A phenylalanine sits in a long loop of our target, flanked by glycine and alanine, with leucines just beyond. The target is the Obg domain of the GTPase Obg from Corynebacterium urealyticum, and the binder is a helical minibinder of 94 residues. Every structure and binding outcome here is a model's prediction, and none is measured.

Here is the target: SQFVDRVVLHLKAGDGGNGCNSVRREKFMPLGGPDGGNGGHGGDIVLEVDPQVHTLLDFRFSPHVRAERGNNGAGDDRHGARGKDLTLHVPPGTVVIDEDGEVLADLVSPGQKVIVAQGGFGGLGNASLASKTRKAPGFALLGEPGEQKDVTLELKSM

And here is the starting binder: MSLDERLAERVRELLKELASEFPVLKKILEAAEEGGQVPFYEYPEEIREMVKAMESHRGELEEILKEGGEEARELAEFFFMIVEAGSKWLELRR

The two are predicted to dock like this:
Amino acid sequence: SQFVDRVVLHLKAGDGGNGCNSVRREKFMPLGGPDGGNGGHGGDIVLEVDPQVHTLLDFRFSPHVRAERGNNGAGDDRHGARGKDLTLHVPPGTVVIDEDGEVLADLVSPGQKVIVAQGGFGGLGNASLASKTRKAPGFALLGEPGEQKDVTLELKSM
Amino acid sequence: MSLDERLAERVRELLKELASEFPVLKKILEAAEEGGQVPFYEYPEEIREMVKAMESHRGELEEILKEGGEEARELAEFFFMIVEAGSKWLELRR
């Protein structure tokens, strides 16, 4: 017979950071060009097969999982740092099931990975919205939210 | 009223009319005036439709770029920068 260990995780991938809308300011030169940098991509939530992990029990006590936000862009063409991915280690034989009951992944091989919640895109800064032949617009884009969703992990035995 | 002023006013009227049809364009215009950020991700289908509608005026705007003075050309270029921002964002979402 098959033994199943089962847990529901509540996932929030990192939001993207905001794009910056700024204009370069220099002493005695009050108007410079656009210099706002992009926001960083939010961190993904990743499951990785680790043969040293034998149970899903730890997730039962810590089912809320959140990856890092990407940093906002800044002036002086500074792009925001990407938020760190969050990697959770699961036993070989872990099946990942979405909210609709469909299998997203069947994790069997050591080192096998799957992104289960995707981080949000960083927003474009005003410097990135400029073209070689046109002035930059006077606005930037907001960062986008990371995925928020539940997944079920089921551990199968042979 | 100079030719430049008439052409500039035409671009302003066009942007205003499109902003009444596409609320996201209104947000873009406000952000451009005050220096802000726009949540394109909240309006993916509206961005697509706005870009299409703005592109339908390309011929007229290109004539304004050719015939206009400083003010009309700046406004026509601003019009095209919005189109490019929308198009760039849509490409990144593929």

That phenylalanine is target F139, and binder residues I28, V38 and A85 gather around it. The binder's loop from G36 to Y41 runs alongside the target's, making backbone hydrogen bonds with A140 and L142. The binder's fourth helix reaches target P137, L124 and E144. We compare each design with the best so far, which we call the parent sequence.

We begin with Q37E/F80L/M81L, and predicted binding is unchanged. Glutamate in the binder loop stays against target A140 and L142, but loses glutamine's contact with L141 and its hydrogen bond to the G19 backbone. On the fourth helix, leucine 81 meets target K135 and P137 as methionine does, while position 80 has no lasting contact either way. We keep the starting sequence.

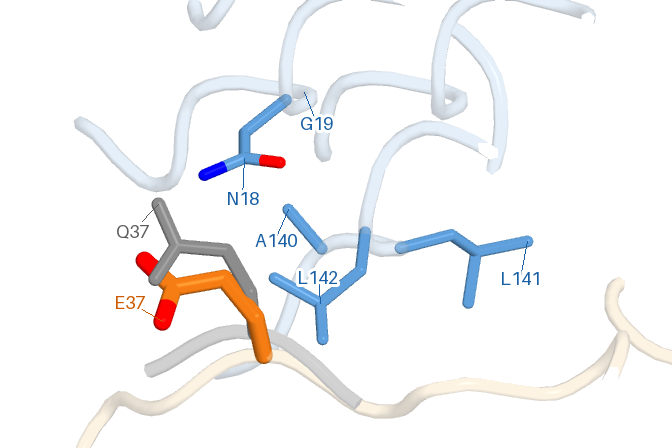
Q37E near target G19 and A140 to L142, with the old side chain gray, the new one orange and the target's residues blue. Dashes in these pictures mark polar contacts in a single prediction; a bond that most other predictions lack is treated as absent in the text.

K88L, on the fourth helix, comes out ahead in the prediction. Lysine lies against target L124 and hydrogen bonds to the backbone of S128; leucine keeps only the L124 contact. Plausibly a nonpolar side chain suits that leucine neighbor better than a charged one, which is costly to draw out of water. K88L enters the parent sequence.

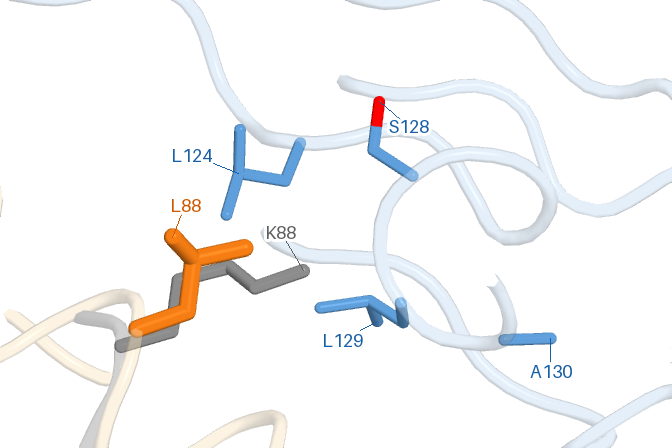
K88L beside target L124, S128, L129 and A130.

V38F is predicted to be neutral. This loop residue keeps its hydrogen bonds with target A140 and L142, as we might expect of bonds made by the backbone. The ring loses valine's contact with target F139, which binder A32 now touches. The extra bulk offers no evident gain, and valine stays.

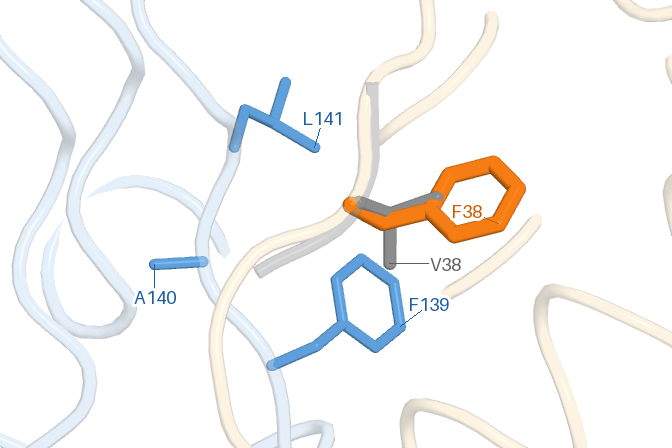
V38F with target F139, A140 and L141.

With A31W/Y41W, computed binding goes down. On the second helix, alanine 31 grazes target G138 and F139, and tryptophan grazes only G138. In the loop, tryptophan 41 keeps tyrosine's contacts with target E144 and P145 and even adds a hydrogen bond to the G143 backbone, though binder Q37 leaves target L141. These contacts don't readily explain the drop, and we discard both substitutions.

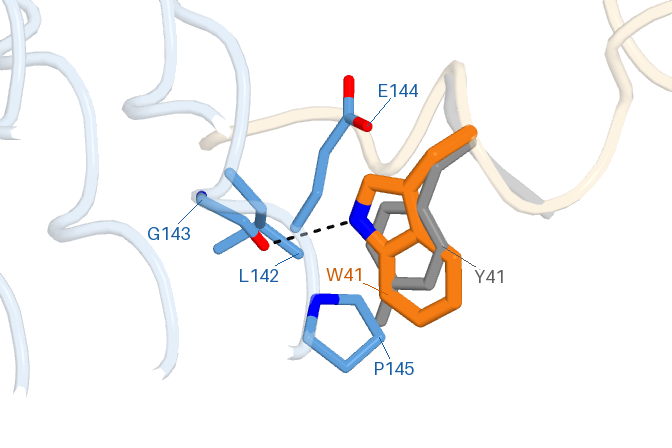
Y41W alongside target L142 to P145.

F40A/L88S comes out far behind in the prediction. Alanine 40 still touches target L141, but offers a methyl group in place of a whole ring. Serine 88 loses leucine's hold on target L124. Stripping nonpolar surface from both places is a likely cause, although we can't divide the blame between them.

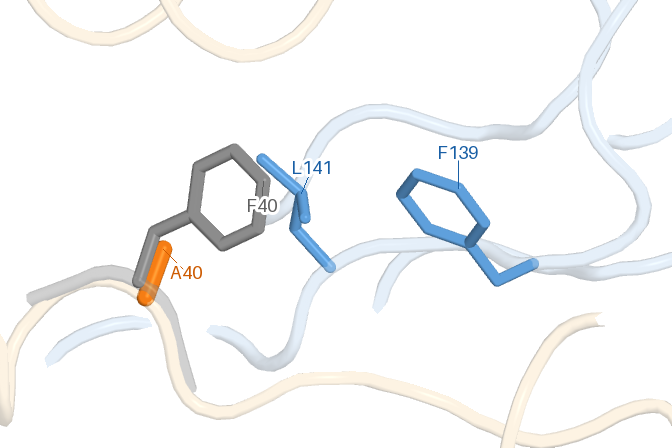
F40A next to target F139 and L141.

F78L leaves predicted binding where it is. The phenylalanine, on the fourth helix, only brushes target P137, and leucine has no stable partner on the target. So marginal a contact seems to cost little when it goes. The parent sequence stands.

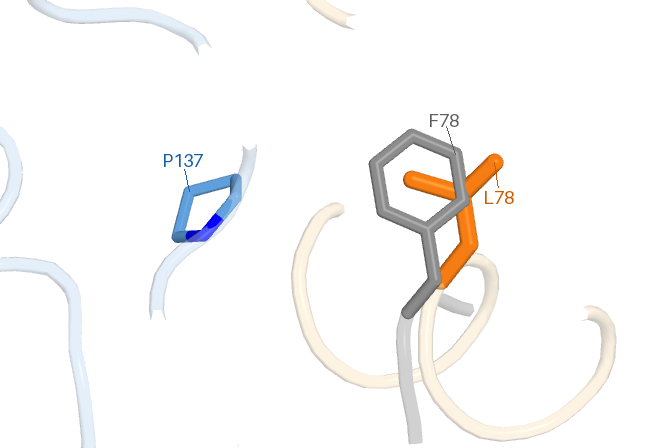
F78L near target P137.

For E77Q/M81Q, the prediction is neutral. Position 77 stays at the fringe, skimming target R134 instead of T133 and K135. Glutamine 81 keeps methionine's contacts with target K135, A136 and P137, and adds R134 and a hydrogen bond to the K135 backbone. Perhaps the new polar contacts merely repay those given up with water. Neither substitution is kept.

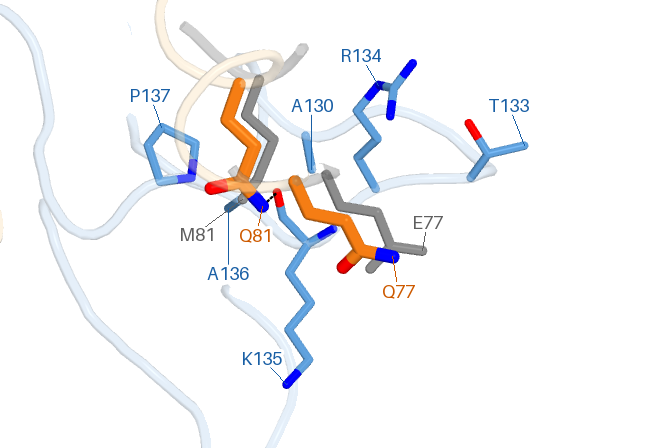
M81Q and E77Q with target A130 and T133 to P137.

A32T, on the second helix, makes no real difference to computed binding. Threonine rests against target G138 just as alanine does. There appears to be room beside that glycine for a slightly larger side chain, but no reward for it, so we retain alanine.

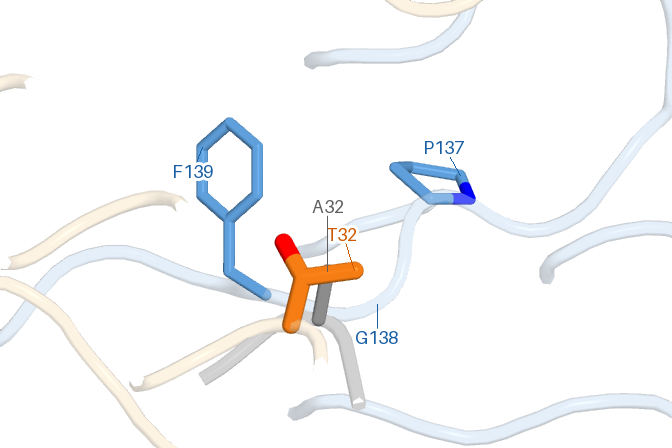
A32T beside target P137, G138 and F139.

Q37V is predicted to be deleterious. Glutamine stretches along target A140, L141 and L142 and hydrogen bonds to the G19 backbone, whereas valine reaches only A140. Recall that glutamate also loses the hydrogen bond, yet in a neutral design. The likelier problem, then, is that a short, branched side chain cannot cover this stretch.

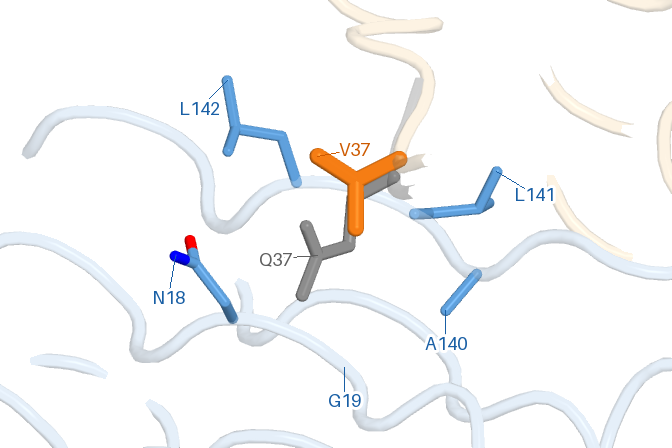
Q37V among target N18, G19 and A140 to L142.

With E84Q, predicted binding holds level. Glutamate at this position on the fourth helix has no persistent target contact, and glutamine only just reaches target S131. The charge seems to matter little here, and the parent sequence is unchanged.

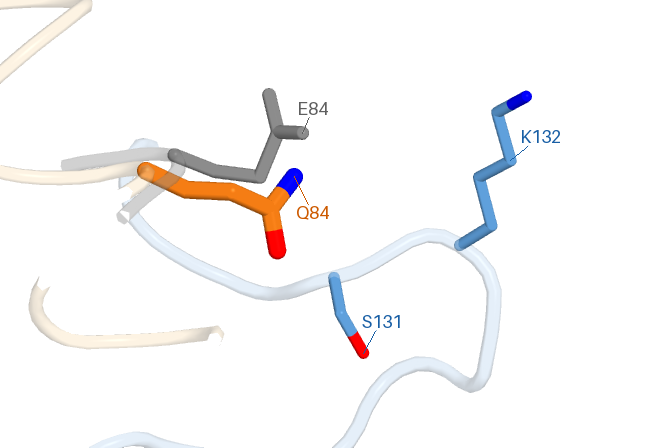
E84Q near target S131 and K132.

Y41N/M81A reduces predicted binding. Asparagine 41 still meets target E144 but loses P145, and proline is a good partner for an aromatic ring like tyrosine's. Alanine 81 keeps target P137 while letting go of K135 and A136. Both substitutions shrink the contact surface, so this design alone can't tell us which matters, and we set it aside.

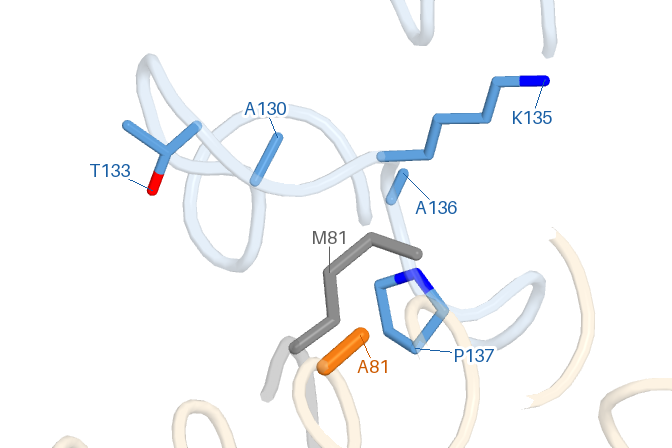
M81A with target T133, K135, A136 and P137.

G35T/F78N comes out behind in the prediction. Glycine 35, in the binder loop, makes a backbone hydrogen bond to target N21 that threonine does not, and asparagine 78 loses the light touch on target P137. Binder I28 also leaves target F139, and binder Q37 leaves A140 and L141. The loop may need glycine's flexibility, or the helix a nonpolar residue at 78; both readings fit.

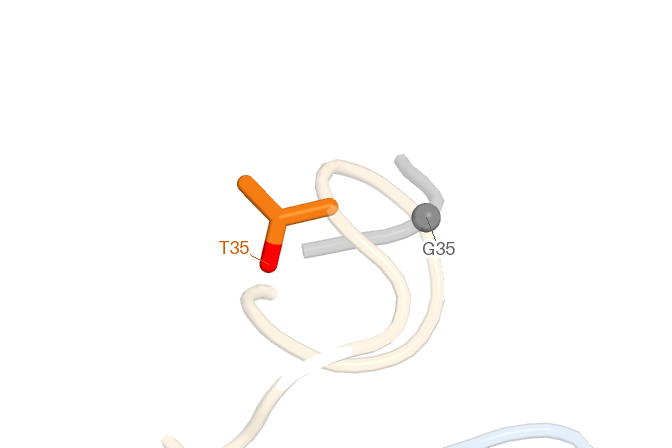
G35T, with the old binder laid onto the new pose and no target residue close enough to draw.

For F40I/E84Y, computed binding goes down sharply. Isoleucine 40 still touches target L141, but binder Q37 and W89 both lose that leucine. Tyrosine 84 finds target L129, where glutamate has no settled contact. Both designs that replace F40 fall far behind, which suggests that its ring organizes the packing around L141, although each carries another substitution.

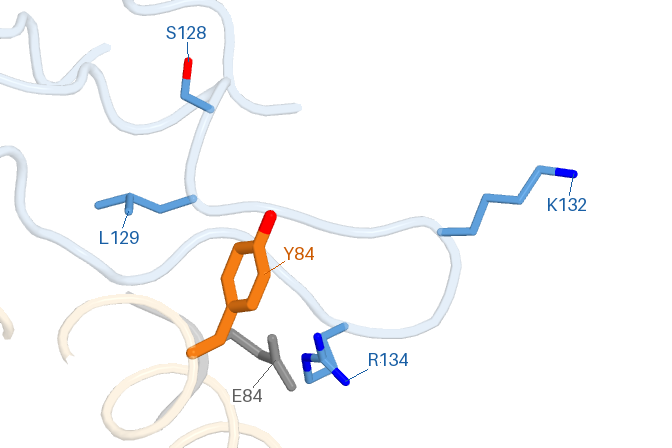
E84Y among target S128, L129, K132 and R134.

Q37R/E84D/L88K comes out even in the prediction. Arginine 37 keeps the hydrogen bond to target G19 and trades L141 for N18. Aspartate 84 gains a hydrogen bond to target S131, and lysine 88 bonds to the S128 backbone while losing L124. Since leucine beats lysine when tested alone, the other substitutions may be offsetting a loss. We keep the parent sequence.

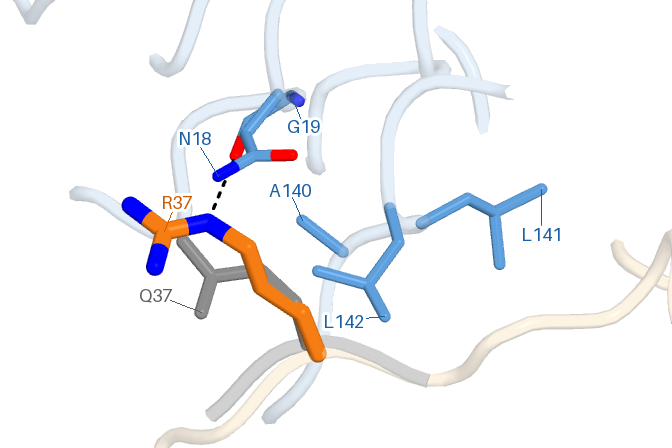
Q37R with target N18, G19 and A140 to L142.

With K52E/M81A, predicted binding is slightly improved. Position 52, on the third helix, makes no sustained target contact with either charge. Alanine 81 again keeps only target P137, and binder E74 forms a salt bridge with target K135. The contacts don't settle the source of the gain, but methionine looks dispensable, which points toward Y41N as the trouble in Y41N/M81A. Both K52E and M81A join the parent sequence.

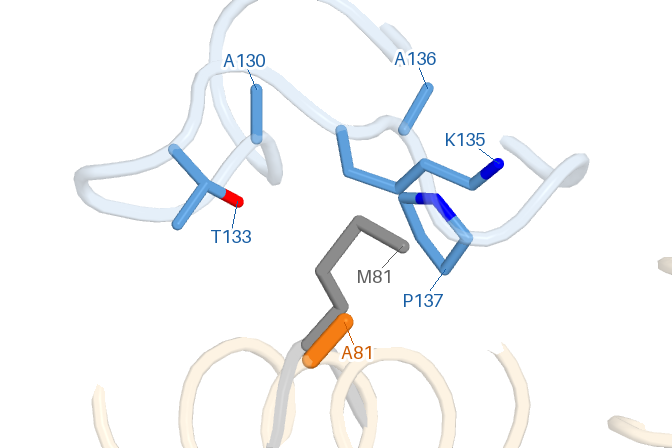
M81A near target K135, A136 and P137.

K27L/Q37R/E84D is predicted to be slightly beneficial. Arginine 37 again reaches target N18 in place of L141, while preserving glutamine's contacts with A140 and L142 and its bond to G19. Position 27, on the second helix, stays off the target, and aspartate 84 loses a faint contact with target S131. Arginine is a tempting explanation, but no design isolates it. We carry all three forward.

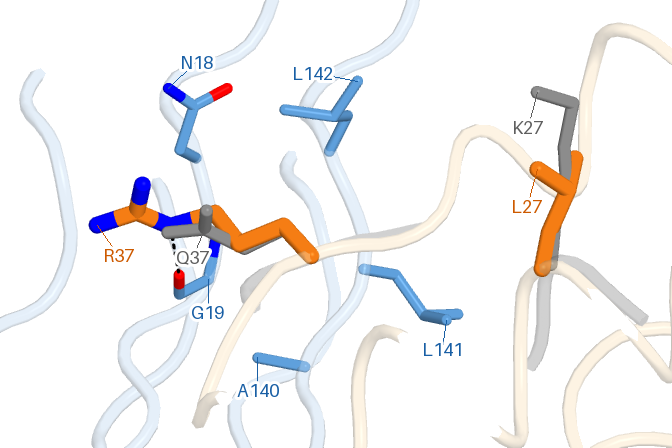
Q37R and K27L, with target N18, G19 and A140 to L142.

L61V has no appreciable effect on computed binding. Neither side chain, on the third helix, engages the target. Elsewhere binder D84 picks up target K132 and binder A81 slips off P137, with no apparent net consequence. Leucine stays.

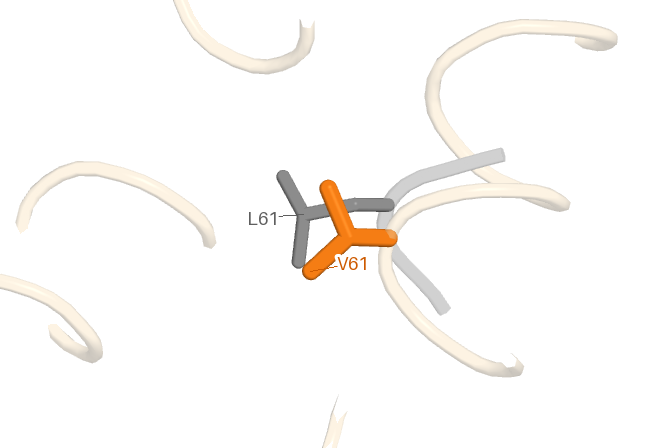
L61V, with no target residue near enough to show.

Predicted binding is reduced by R37E/Y41H/A81L. Glutamate 37 loses target N18 and the hydrogen bond to G19; unlike arginine, its charged side chain has no hydrogen to donate. Histidine 41 keeps target E144 and P145 with a smaller ring, and leucine 81 regains K135. Because E37 and L81 also appear in an earlier neutral design, Y41H is a suspect, though the parent sequence differs and losing arginine may count too.

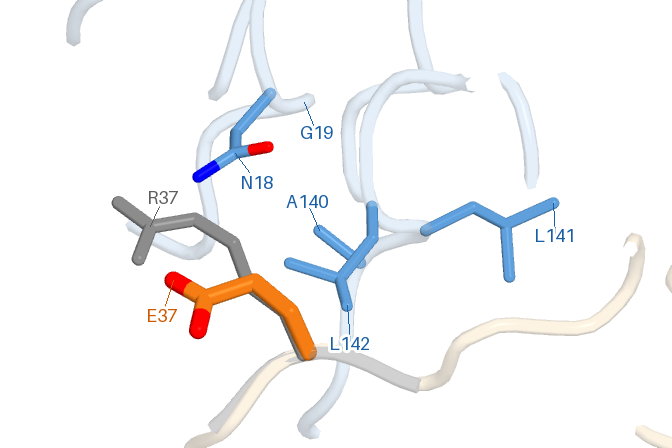
R37E beside target N18, G19 and A140 to L142.

F80L is neutral in the prediction and is not kept. Leucine touches target R134, where phenylalanine has no regular contact. Meanwhile binder R37 gains target L141 and loses its hydrogen bond to G19, another hint that this bond alone is not decisive.

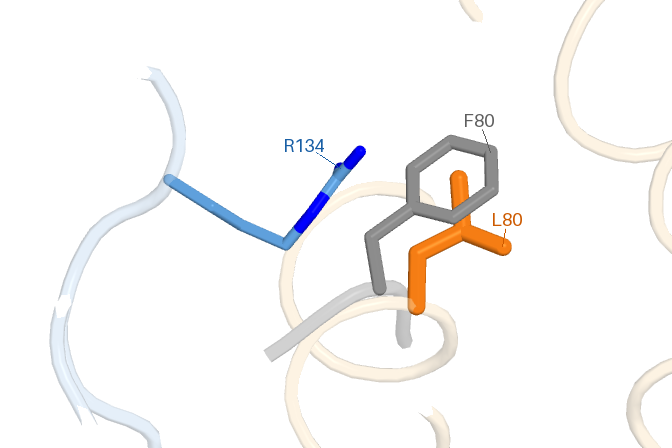
F80L next to target R134.

The best design overall is therefore K27L/Q37R/K52E/M81A/E84D/K88L. It comes out far ahead of the start in the prediction, and its interface is modelled with confidence.

Here is its sequence: MSLDERLAERVRELLKELASEFPVLKLILEAAEEGGRVPFYEYPEEIREMVEAMESHRGELEEILKEGGEEARELAEFFFAIVDAGSLWLELRR

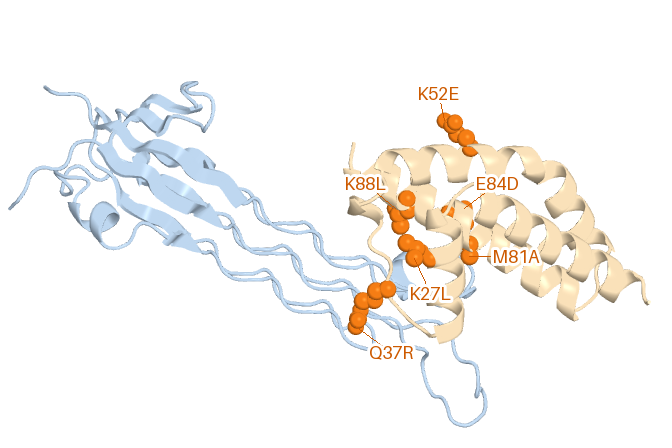
The whole final complex, with the target pale blue, the binder pale orange and the side chains that differ from the start as orange spheres.

So what does this target want? The predictions favor a binder loop that pairs its backbone with the target, through G36 and V38 to target A140 and L142, and through G35 to target N21. Around it they favor nonpolar cover: binder I28, V38, F40 and A85 on target F139, and binder F40 and W89 on target L141. Binder W89 and R93 supply a hydrogen bond and a salt bridge to target E144, though neither is tested by substitution.

The clearest predicted preferences are leucine at binder position 88, joining L92 against target L124, and a long side chain such as arginine or glutamine at 37. Combined substitutions also argue, less directly, for phenylalanine at 40, tyrosine at 41 and glycine at 35, while alanine is enough at 81. The predictions advise against a short, branched residue at 37 and against replacing the loop's aromatic rings, and they show little reward for extra hydrogen bonds at the edge of the site.